The binder covered a largely helical surface of an anti-sigma factor antagonist from Candidatus Marinimicrobia, where exposed hydrophobic side chains lay among lysines and arginines. The target sequence may represent a single domain of that protein.

Target sequence: MKFENEVLNETLIIRVKDTTFDARGVKQFKRDMFLAISESDFKNIIVNLENVRMVDSTGLGGLLFAKRQTDIRGGRCYLVNPKSRIVSLLKISKLENIFDVVDTEQAALEAIA

Starting binder, a 63-residue minibinder: MSEKIVELLDELGEKFSKMSKADIEYYKEKYIKEFASKLKSEEEKKLFYRIADRIFNSLAKAQ

This is the structural model for those sequences.
């Protein structure tokens, strides 16, 4: 599972590069986030899902893990460009009000500012 | 970061998610220390403590 990460303006940006976000991906996602926590101060998290076509129940748990980290820090958790299948999964799981969904990373950064 | 640190942090977080705010405040230092003791090197323990502080010390207050 491949990720790109950066910290900008108190915000951790994690870009999911694979089309599936599942148990293996979530393990690596958590590793990257714990490392970022150790190296940087941030309170907001952006998860870029533009390349992701499939999120399973473990993947959804990974997104909730990210939300918990922002809650602890008093920040916001944005999902960038989740495909309609993923948006539908959030609605069915009654999680659509937990995450802020936006089309681009820039839109998320502007909303945080 | 070693796989062991990630596993311990995840497991500790799961443990606290099942506890009340009062229990978290009372037991957090004990459990953080207990989980850190399972790591072999002082460098790993130091990293674990730093991350655990940033994640868990505000948990009882943030809720």
């Amino acid at each position: 599972m491949k990720f790109e990460n950066e910290v900008l303006n108190e915000t951790l940006i994690i870009r999911v590069k694979d089309t599936t976000f599942d148990a293996r991906g979530v393990k690596q996602f958590k590793r990257d986030m714990f490392l970022a926590i150790s190296e940087s101060d941030f309170k907001n998290i952006i998860v870029n899902l533009e390349n992701v076509r499939m999120v399973d129940s473990t993947g959804l748990g990974g997104l909730l893990f990210a939300k918990r980290q922002t809650d602890i820090r008093g920040g916001r958790c944005y999902l960038v460009n989740p495909k309609s299948r993923i948006v539908s999964l959030l609605k069915i799981s009654k999680l659509e009000n937990i995450f802020d969904v936006v089309d681009t990373e820039q839109a998320a950064l502007e909303a945080i500012a | 970061m070693s796989e062991k640190i990630v596993e311990l942090l995840d497991e500790l977080g799961e443990k606290f998610s099942k506890m009340s705010k009062a229990d978290i405040e009372y037991y957090k230092e004990k459990y953080i220390k207990e989980f850190a003791s399972k790591l072999k090197s002082e460098e790993e323990k130091k990293l674990f403590y730093r991350i655990a502080d940033r994640i868990f010390n505000s948990l009882a207050k943030a809720q």

All structures were computed, and every change in binding was a prediction drawn from the modelled interface rather than a measurement.

At the start, the binder's Met1, Val6, Leu9, Ile51 and Ile55 surrounded target Phe34. On binder helix 1, Glu3 and Asp10 formed salt bridges with target Lys27 and Lys30, respectively. On helix 3, Arg50 hydrogen-bonded to the backbone of target Ser38, Arg54 did so to that of Ile37 and Ser40, and Leu59 rested against target Ile72. Each round introduced mutations into the incumbent, the best binder up to that point, and was judged against it.

In round 1, following mutation of glycine 13 to valine, the binder was predicted to bind the target more tightly. Gly13, in helix 1, had made no consistent contact, whereas valine packed against target Phe34 and Phe65, and binder Ser17 gained contact with target Arg68. A small hydrophobic side chain probably filled vacant space beside the aromatic rings. This variant became the incumbent.

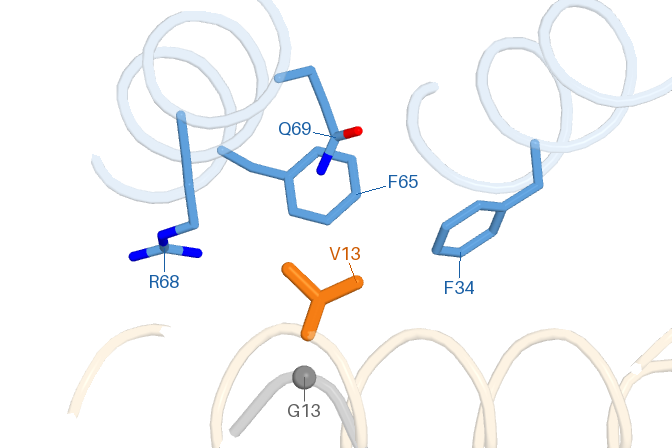
Glycine 13 to valine near target Phe34, Phe65, Arg68 and Gln69, with the old residue in gray, the new side chain in orange and target residues in blue. Here and below, any dashes link polar atoms that lie close in one sampled model; some don't hold up in repeat predictions, and the text doesn't count them.

Round 2 changed glutamate 3 to aspartate and glutamate 7 to aspartate, which made the design a better predicted binder than the incumbent. The salt bridge from position 3 moved from target Lys27 to Arg31, while position 7, previously unengaged, took over Lys27. Binder Val6 also reached Lys27, and Glu14 paired with target Arg68. The shorter acids apparently matched the spacing of the target's positive charges. Both were kept, although their separate contributions were unresolved.

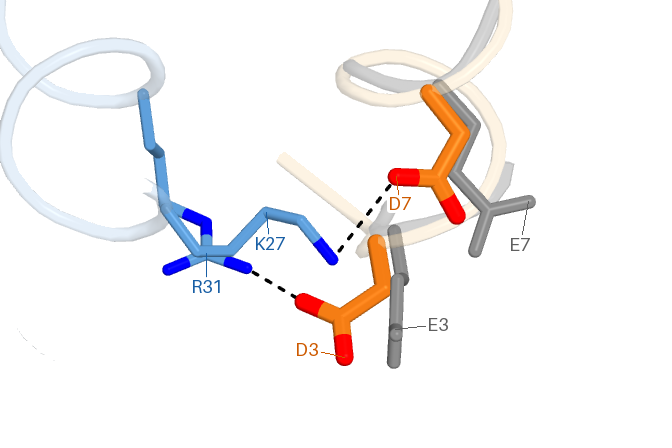
Glutamate 3 to aspartate and glutamate 7 to aspartate, with target Lys27 and Arg31.

With aspartate 3 to asparagine, aspartate 10 to glutamate and leucine 47 to methionine in round 3, predicted affinity fell sharply. No reliable binding pose emerged, so the new contacts could not be read. Asp3 and Asp10 had paired with target Arg31 and Lys30, and Leu47 had only grazed target Ser38. Neutralizing one acid or lengthening the other might have disturbed those pairs, but no single cause was established. The incumbent was retained.

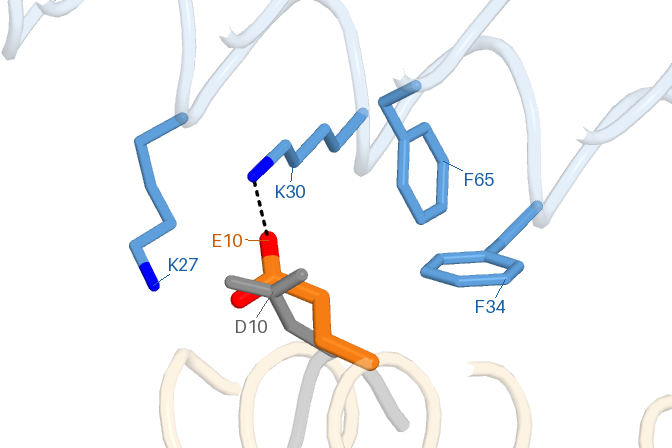
Aspartate 10 to glutamate, with target Lys27, Lys30, Phe34 and Phe65.

Following serine 2 to alanine, aspartate 3 to asparagine and serine 17 to glutamate in round 4, the binder was expected to bind less tightly. Position 2 remained peripheral, and Asn3 held target Arg31 by a hydrogen bond in place of the salt bridge. Glu17 paired with target Arg68, but binder Glu14 lost that same partner, and Ser58 lost contact with target Arg73. The new acid thus seemed merely to replace an existing pairing, and the set was discarded.

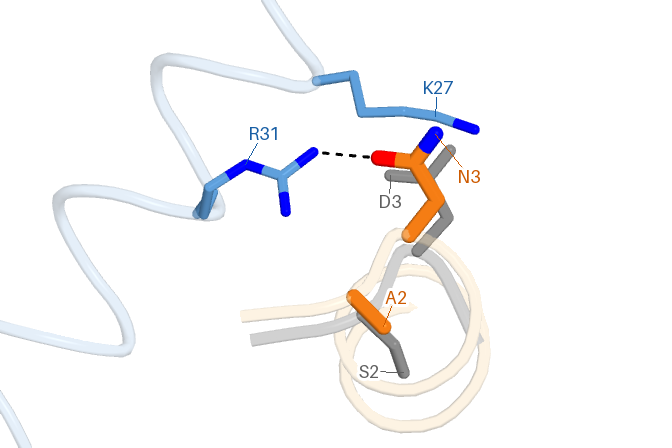
Aspartate 3 to asparagine and serine 2 to alanine, beside target Lys27 and Arg31.

In round 5, serine 17 to valine, arginine 54 to lysine and phenylalanine 56 to tyrosine gave a roughly equivalent predicted binder. Val17 lay against target Arg68 as serine had. Lys54 preserved the backbone hydrogen bonds and a salt bridge that arginine had by then formed with target Asp41, but no longer packed on Ser38. Position 56 stayed outside the interface, while binder Ile55 and Ser58 lost contact with target Ile37 and Arg73, respectively. The incumbent was unchanged.

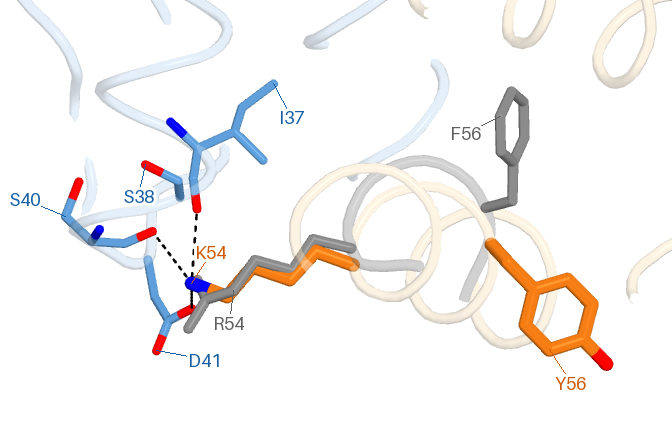
Arginine 54 to lysine and phenylalanine 56 to tyrosine, with target Ile37, Ser38, Ser40 and Asp41.

With leucine 47 to asparagine alone in round 6, computed affinity dropped steeply. Leucine had made only marginal contact with target Ser38, and asparagine made no stable contact, a difference too small to explain the result. Leu47 may instead have supported the binder's own helical packing, a role poorly suited to a small polar residue. Leucine was retained.

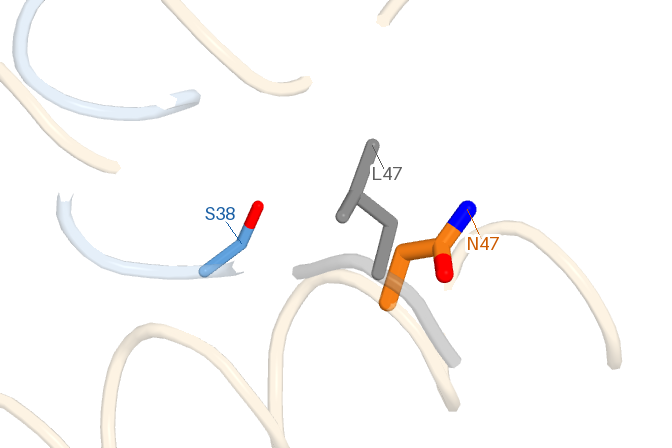
Leucine 47 to asparagine, near target Ser38.

Following serine 2 to alanine, arginine 54 to glutamate and isoleucine 55 to aspartate in round 7, predicted binding was far weaker, and the binder could not be placed with confidence. Arg54 had paired with target Asp41, and Ile55 had packed against target Phe34 and Ile37. In that arrangement, the new acids would have faced a like charge and a hydrophobic patch, either of which could have been costly. None of the mutations was kept.

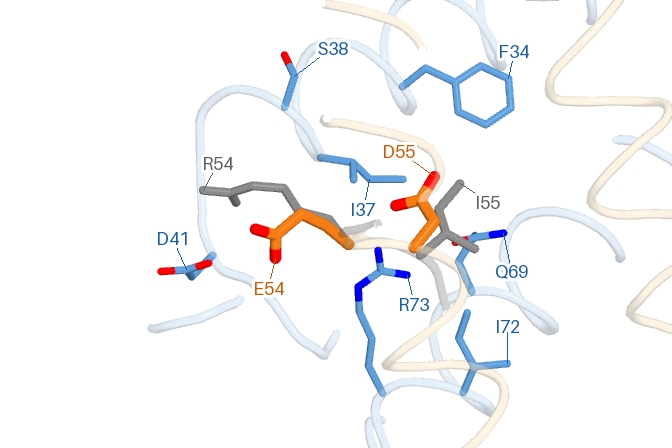
Arginine 54 to glutamate and isoleucine 55 to aspartate, overlaid on the incumbent's pose, with target Phe34, Ile37, Ser38 and Asp41 among the residues drawn.

Round 8 combined methionine 1 to aspartate with aspartate 3 to glutamine and produced a much poorer predicted binder than the incumbent. Its pose was uncertain. Met1 had covered target Arg31, Phe34 and Leu35 and formed a backbone hydrogen bond with Arg31, which also paired with Asp3. The mutations removed both a hydrophobic side chain and a well-placed charge, plausibly loosening this end of the binder, and were rejected.

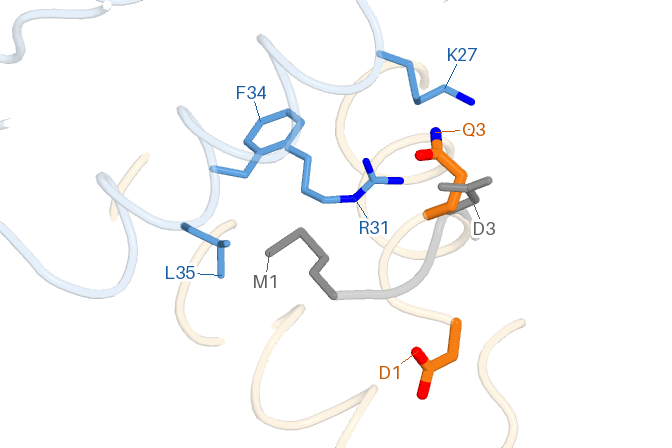
Methionine 1 to aspartate and aspartate 3 to glutamine, overlaid on the incumbent's pose, with target Lys27, Arg31, Phe34 and Leu35.

With aspartate 7 to threonine, isoleucine 51 to phenylalanine and alanine 62 to valine in round 9, predicted affinity fell greatly, and no dependable pose was obtained. Threonine could not reproduce the salt bridge to target Lys27, and phenylalanine may have been too bulky where Ile51 had fitted against target Phe34 and Ser38. Ala62 had only brushed target Ile72. The effects could not be separated, and the incumbent stood.

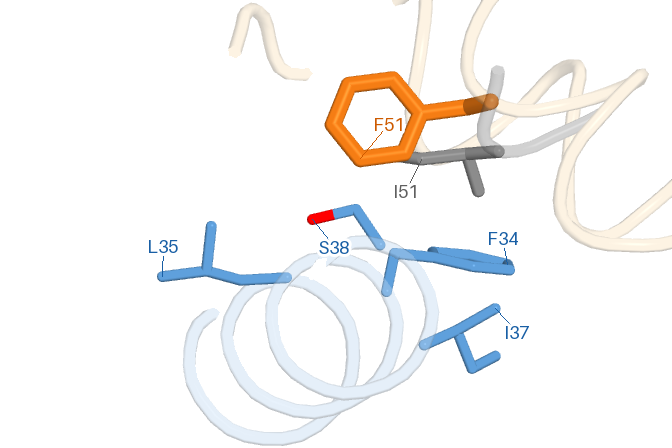
Isoleucine 51 to phenylalanine, with target Phe34, Leu35, Ile37 and Ser38.

Following serine 17 to glutamate, leucine 47 to glutamate and arginine 54 to valine in round 10, the binder was expected to bind far less tightly, again without a well-defined pose. Ser17 had touched target Arg68. Valine lacked the reach and charge with which Arg54 engaged the target backbone and Asp41, and replacing Leu47 had already been damaging in isolation. Either of these changes might have sufficed, and the variant was dropped.

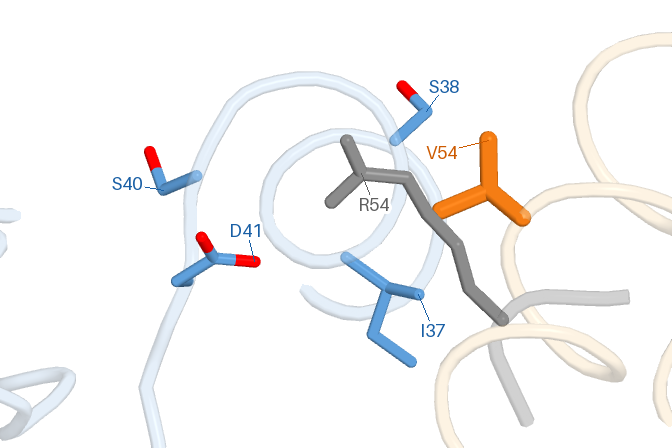
Arginine 54 to valine, with target Ile37, Ser38, Ser40 and Asp41.

In round 11, valine 6 to alanine, aspartate 10 to tyrosine and arginine 54 to lysine made the design a much poorer predicted binder. Ala6 still touched target Arg31 but lost Lys27 and Phe34. Tyr10 packed on target Lys30 and Phe65 but forfeited the salt bridge. Binder Asp3 shifted toward Lys27 and Asp7 to Lys30, while Met1 lost part of its hold. Because Lys54 kept its polar contacts, as in round 5, the helix 1 mutations were the likelier cause. The incumbent remained.

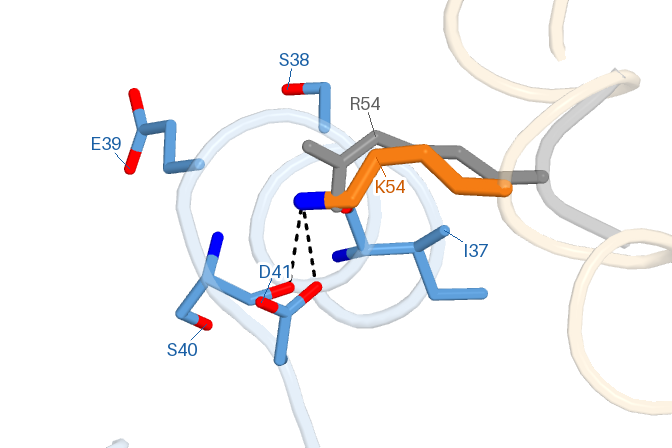
Arginine 54 to lysine, with the target segment from Ile37 to Asp41.

With isoleucine 32 to glutamine and alanine 62 to asparagine in round 12, predicted affinity rose. Position 32, in helix 2, did not engage the target in either form. Unlike the peripheral alanine, Asn62 hydrogen-bonded to the backbone of target Ile72 and packed against Arg73, which binder Ser58 released. An amide suited the exposed backbone at the end of this target helix and was the more visible explanation, though it was not tested alone. Both mutations entered the incumbent.

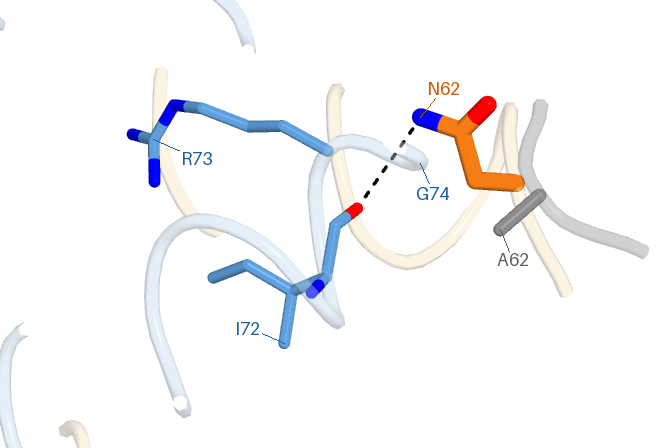
Alanine 62 to asparagine, with target Ile72, Arg73 and Gly74.

Following tyrosine 31 to glutamate and asparagine 57 to arginine in round 13, the binder was predicted to bind about as tightly as the incumbent. Neither position contacted the target consistently before or after, although binder Ile55 lost its packing on target Ile37. The added charges found no partners on the target, consistent with their small effect, and were not adopted.

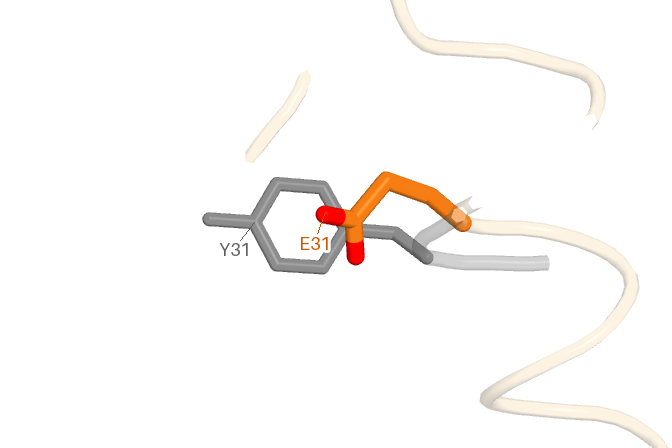
Tyrosine 31 to glutamate, with no target residue near enough to be drawn.

Round 14 introduced serine 17 to valine, lysine 28 to histidine and arginine 54 to lysine, yielding a better predicted binder and a new incumbent. Val17 packed against target Arg68, which serine by then scarcely reached. Lys54 kept target Ile37 and Asp41 and restored a hydrogen bond to the Ser40 backbone, while position 28 stayed off the interface. Binder Arg50 and Ile55 lost their holds on target Ser38 and Ile37, respectively. Val17 and Lys54 had brought no net gain in round 5, so the benefit may have depended on the altered background or on His28.

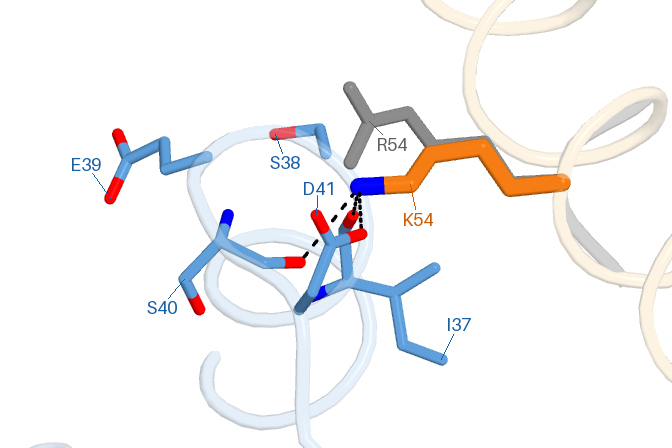
Arginine 54 to lysine, beside target Ile37, Ser38, Glu39, Ser40 and Asp41.

With arginine 50 to asparagine and serine 58 to threonine in round 15, computed affinity fell. Position 50 remained marginal to target Ser38, whereas Thr58 packed more closely than serine on target Ile72 and Arg73, and binder Val13 regained Phe34. However, binder Lys54 exchanged the Ser40 backbone for that of Ser38 and lost Asp41, while Asn62 lost its packing on Arg73. The extra methyl group may have displaced helix 3, although Asn50 could also have contributed. Neither mutation was kept.

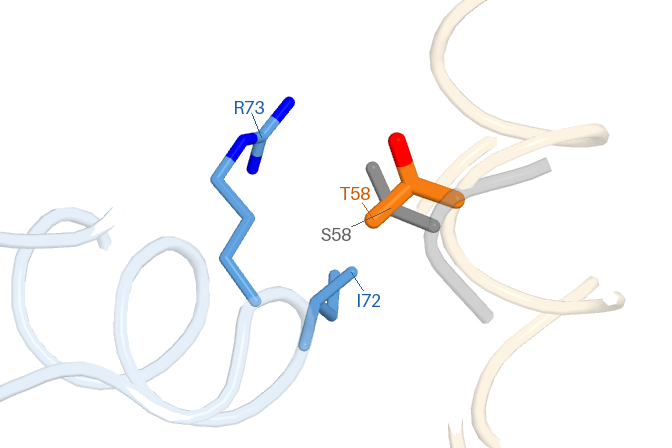
Serine 58 to threonine, with target Ile72 and Arg73.

Following serine 58 to alanine in round 16, the binder was expected to bind about as tightly as before. Both residues only skimmed target Ile72 and Arg73, suggesting that the hydroxyl contributed little and that a small side chain sufficed. The incumbent kept its serine.

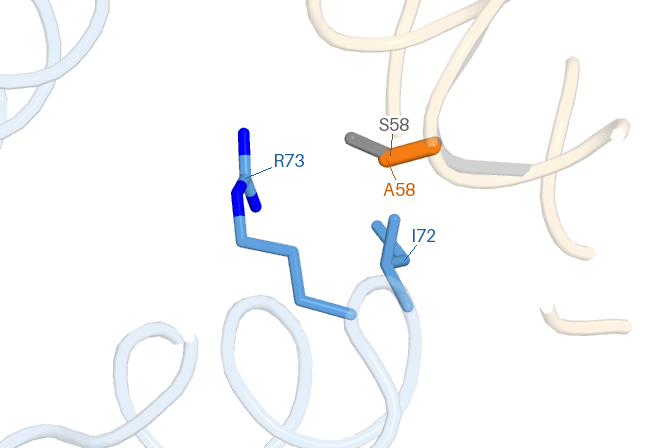
Serine 58 to alanine, with target Ile72 and Arg73.

In round 17, isoleucine 24 to leucine, arginine 50 to lysine and alanine 60 to isoleucine made the design a better predicted binder than the incumbent. Lys50 packed against target Ser38 and hydrogen-bonded to its backbone, recovering contacts that arginine had lost. Positions 24 and 60 stayed clear of the target but could have acted through the binder's fold, so credit could not be assigned to lysine alone. All three were carried forward.

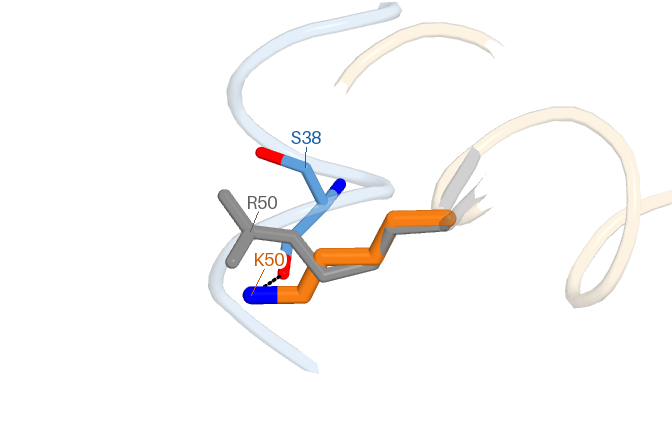
Arginine 50 to lysine, with target Ser38.

With aspartate 7 to glutamate and leucine 9 to tyrosine in round 18, predicted affinity fell sharply. Leu9 had packed only on target Phe34, whereas tyrosine also reached Ile37, Phe65 and Gln69, hydrogen-bonding to the last. Glu7, however, lost the salt bridge to target Lys27, which passed to binder Asp3. Other binder contacts shifted too: Ile5 gained Phe34, Val6 moved from Lys27 to Lys30, and Asp10 and Val17 lost their packing on Lys30 and Arg68, respectively. The large ring may have pushed helix 1 out of position, though the longer acid could have shared the blame. The variant was rejected.

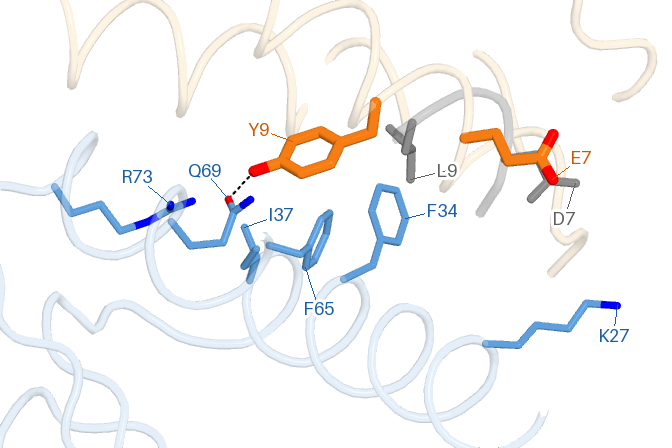
Leucine 9 to tyrosine and aspartate 7 to glutamate, with target Lys27, Phe34, Ile37, Phe65, Gln69 and Arg73.

The best design overall was that of round 17, which had a confidently modelled interface and was predicted to bind far better than the starting design. It carried the mutations from rounds 1, 2, 12, 14 and 17.

Final binder sequence: MSDKIVDLLDELVEKFVKMSKADLEYYHEKYQKEFASKLKSEEEKKLFYKIADKIFNSLIKNQ

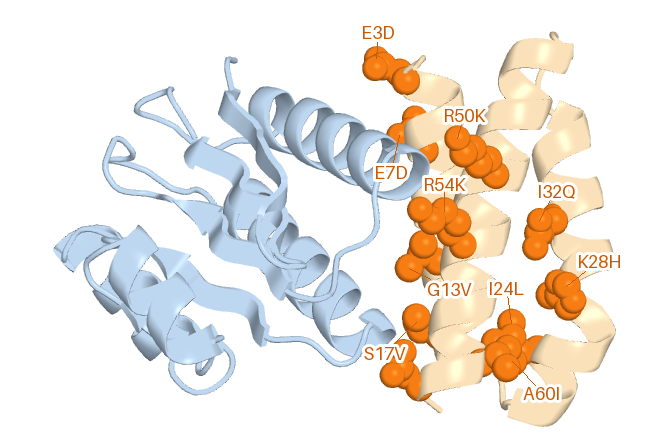
The whole final complex, with the target in pale blue, the binder in pale orange and side chains differing from the start as orange spheres.

The predictions favored a ring of aliphatic side chains around target Phe34, supplied by binder Met1, Val6, Leu9, Val13, Ile51 and Ile55, with Val17 and Leu59 extending the cover toward target Arg68 and Ile72. They favored acids along helix 1, with binder Asp3, Asp7, Asp10 and Glu14 facing target Arg31, Lys27, Lys30 and Arg68, respectively. On helix 3 they favored long basic side chains, with Lys50 and Lys54 reaching the target backbone around Ser38 and Lys54 also pairing with Asp41, together with a small residue at position 58 and asparagine at 62 beside target Ile72 and Arg73.

The predictions disfavored replacing binder Leu47 with a polar residue, despite its slight contact with the target. On the less direct evidence of combined mutations, they also disfavored neutralizing the helix 1 acids, removing the positive charge at position 54, shrinking Val6, placing acids at positions 1, 17 or 55, and introducing aromatic rings at positions 9, 10 or 51.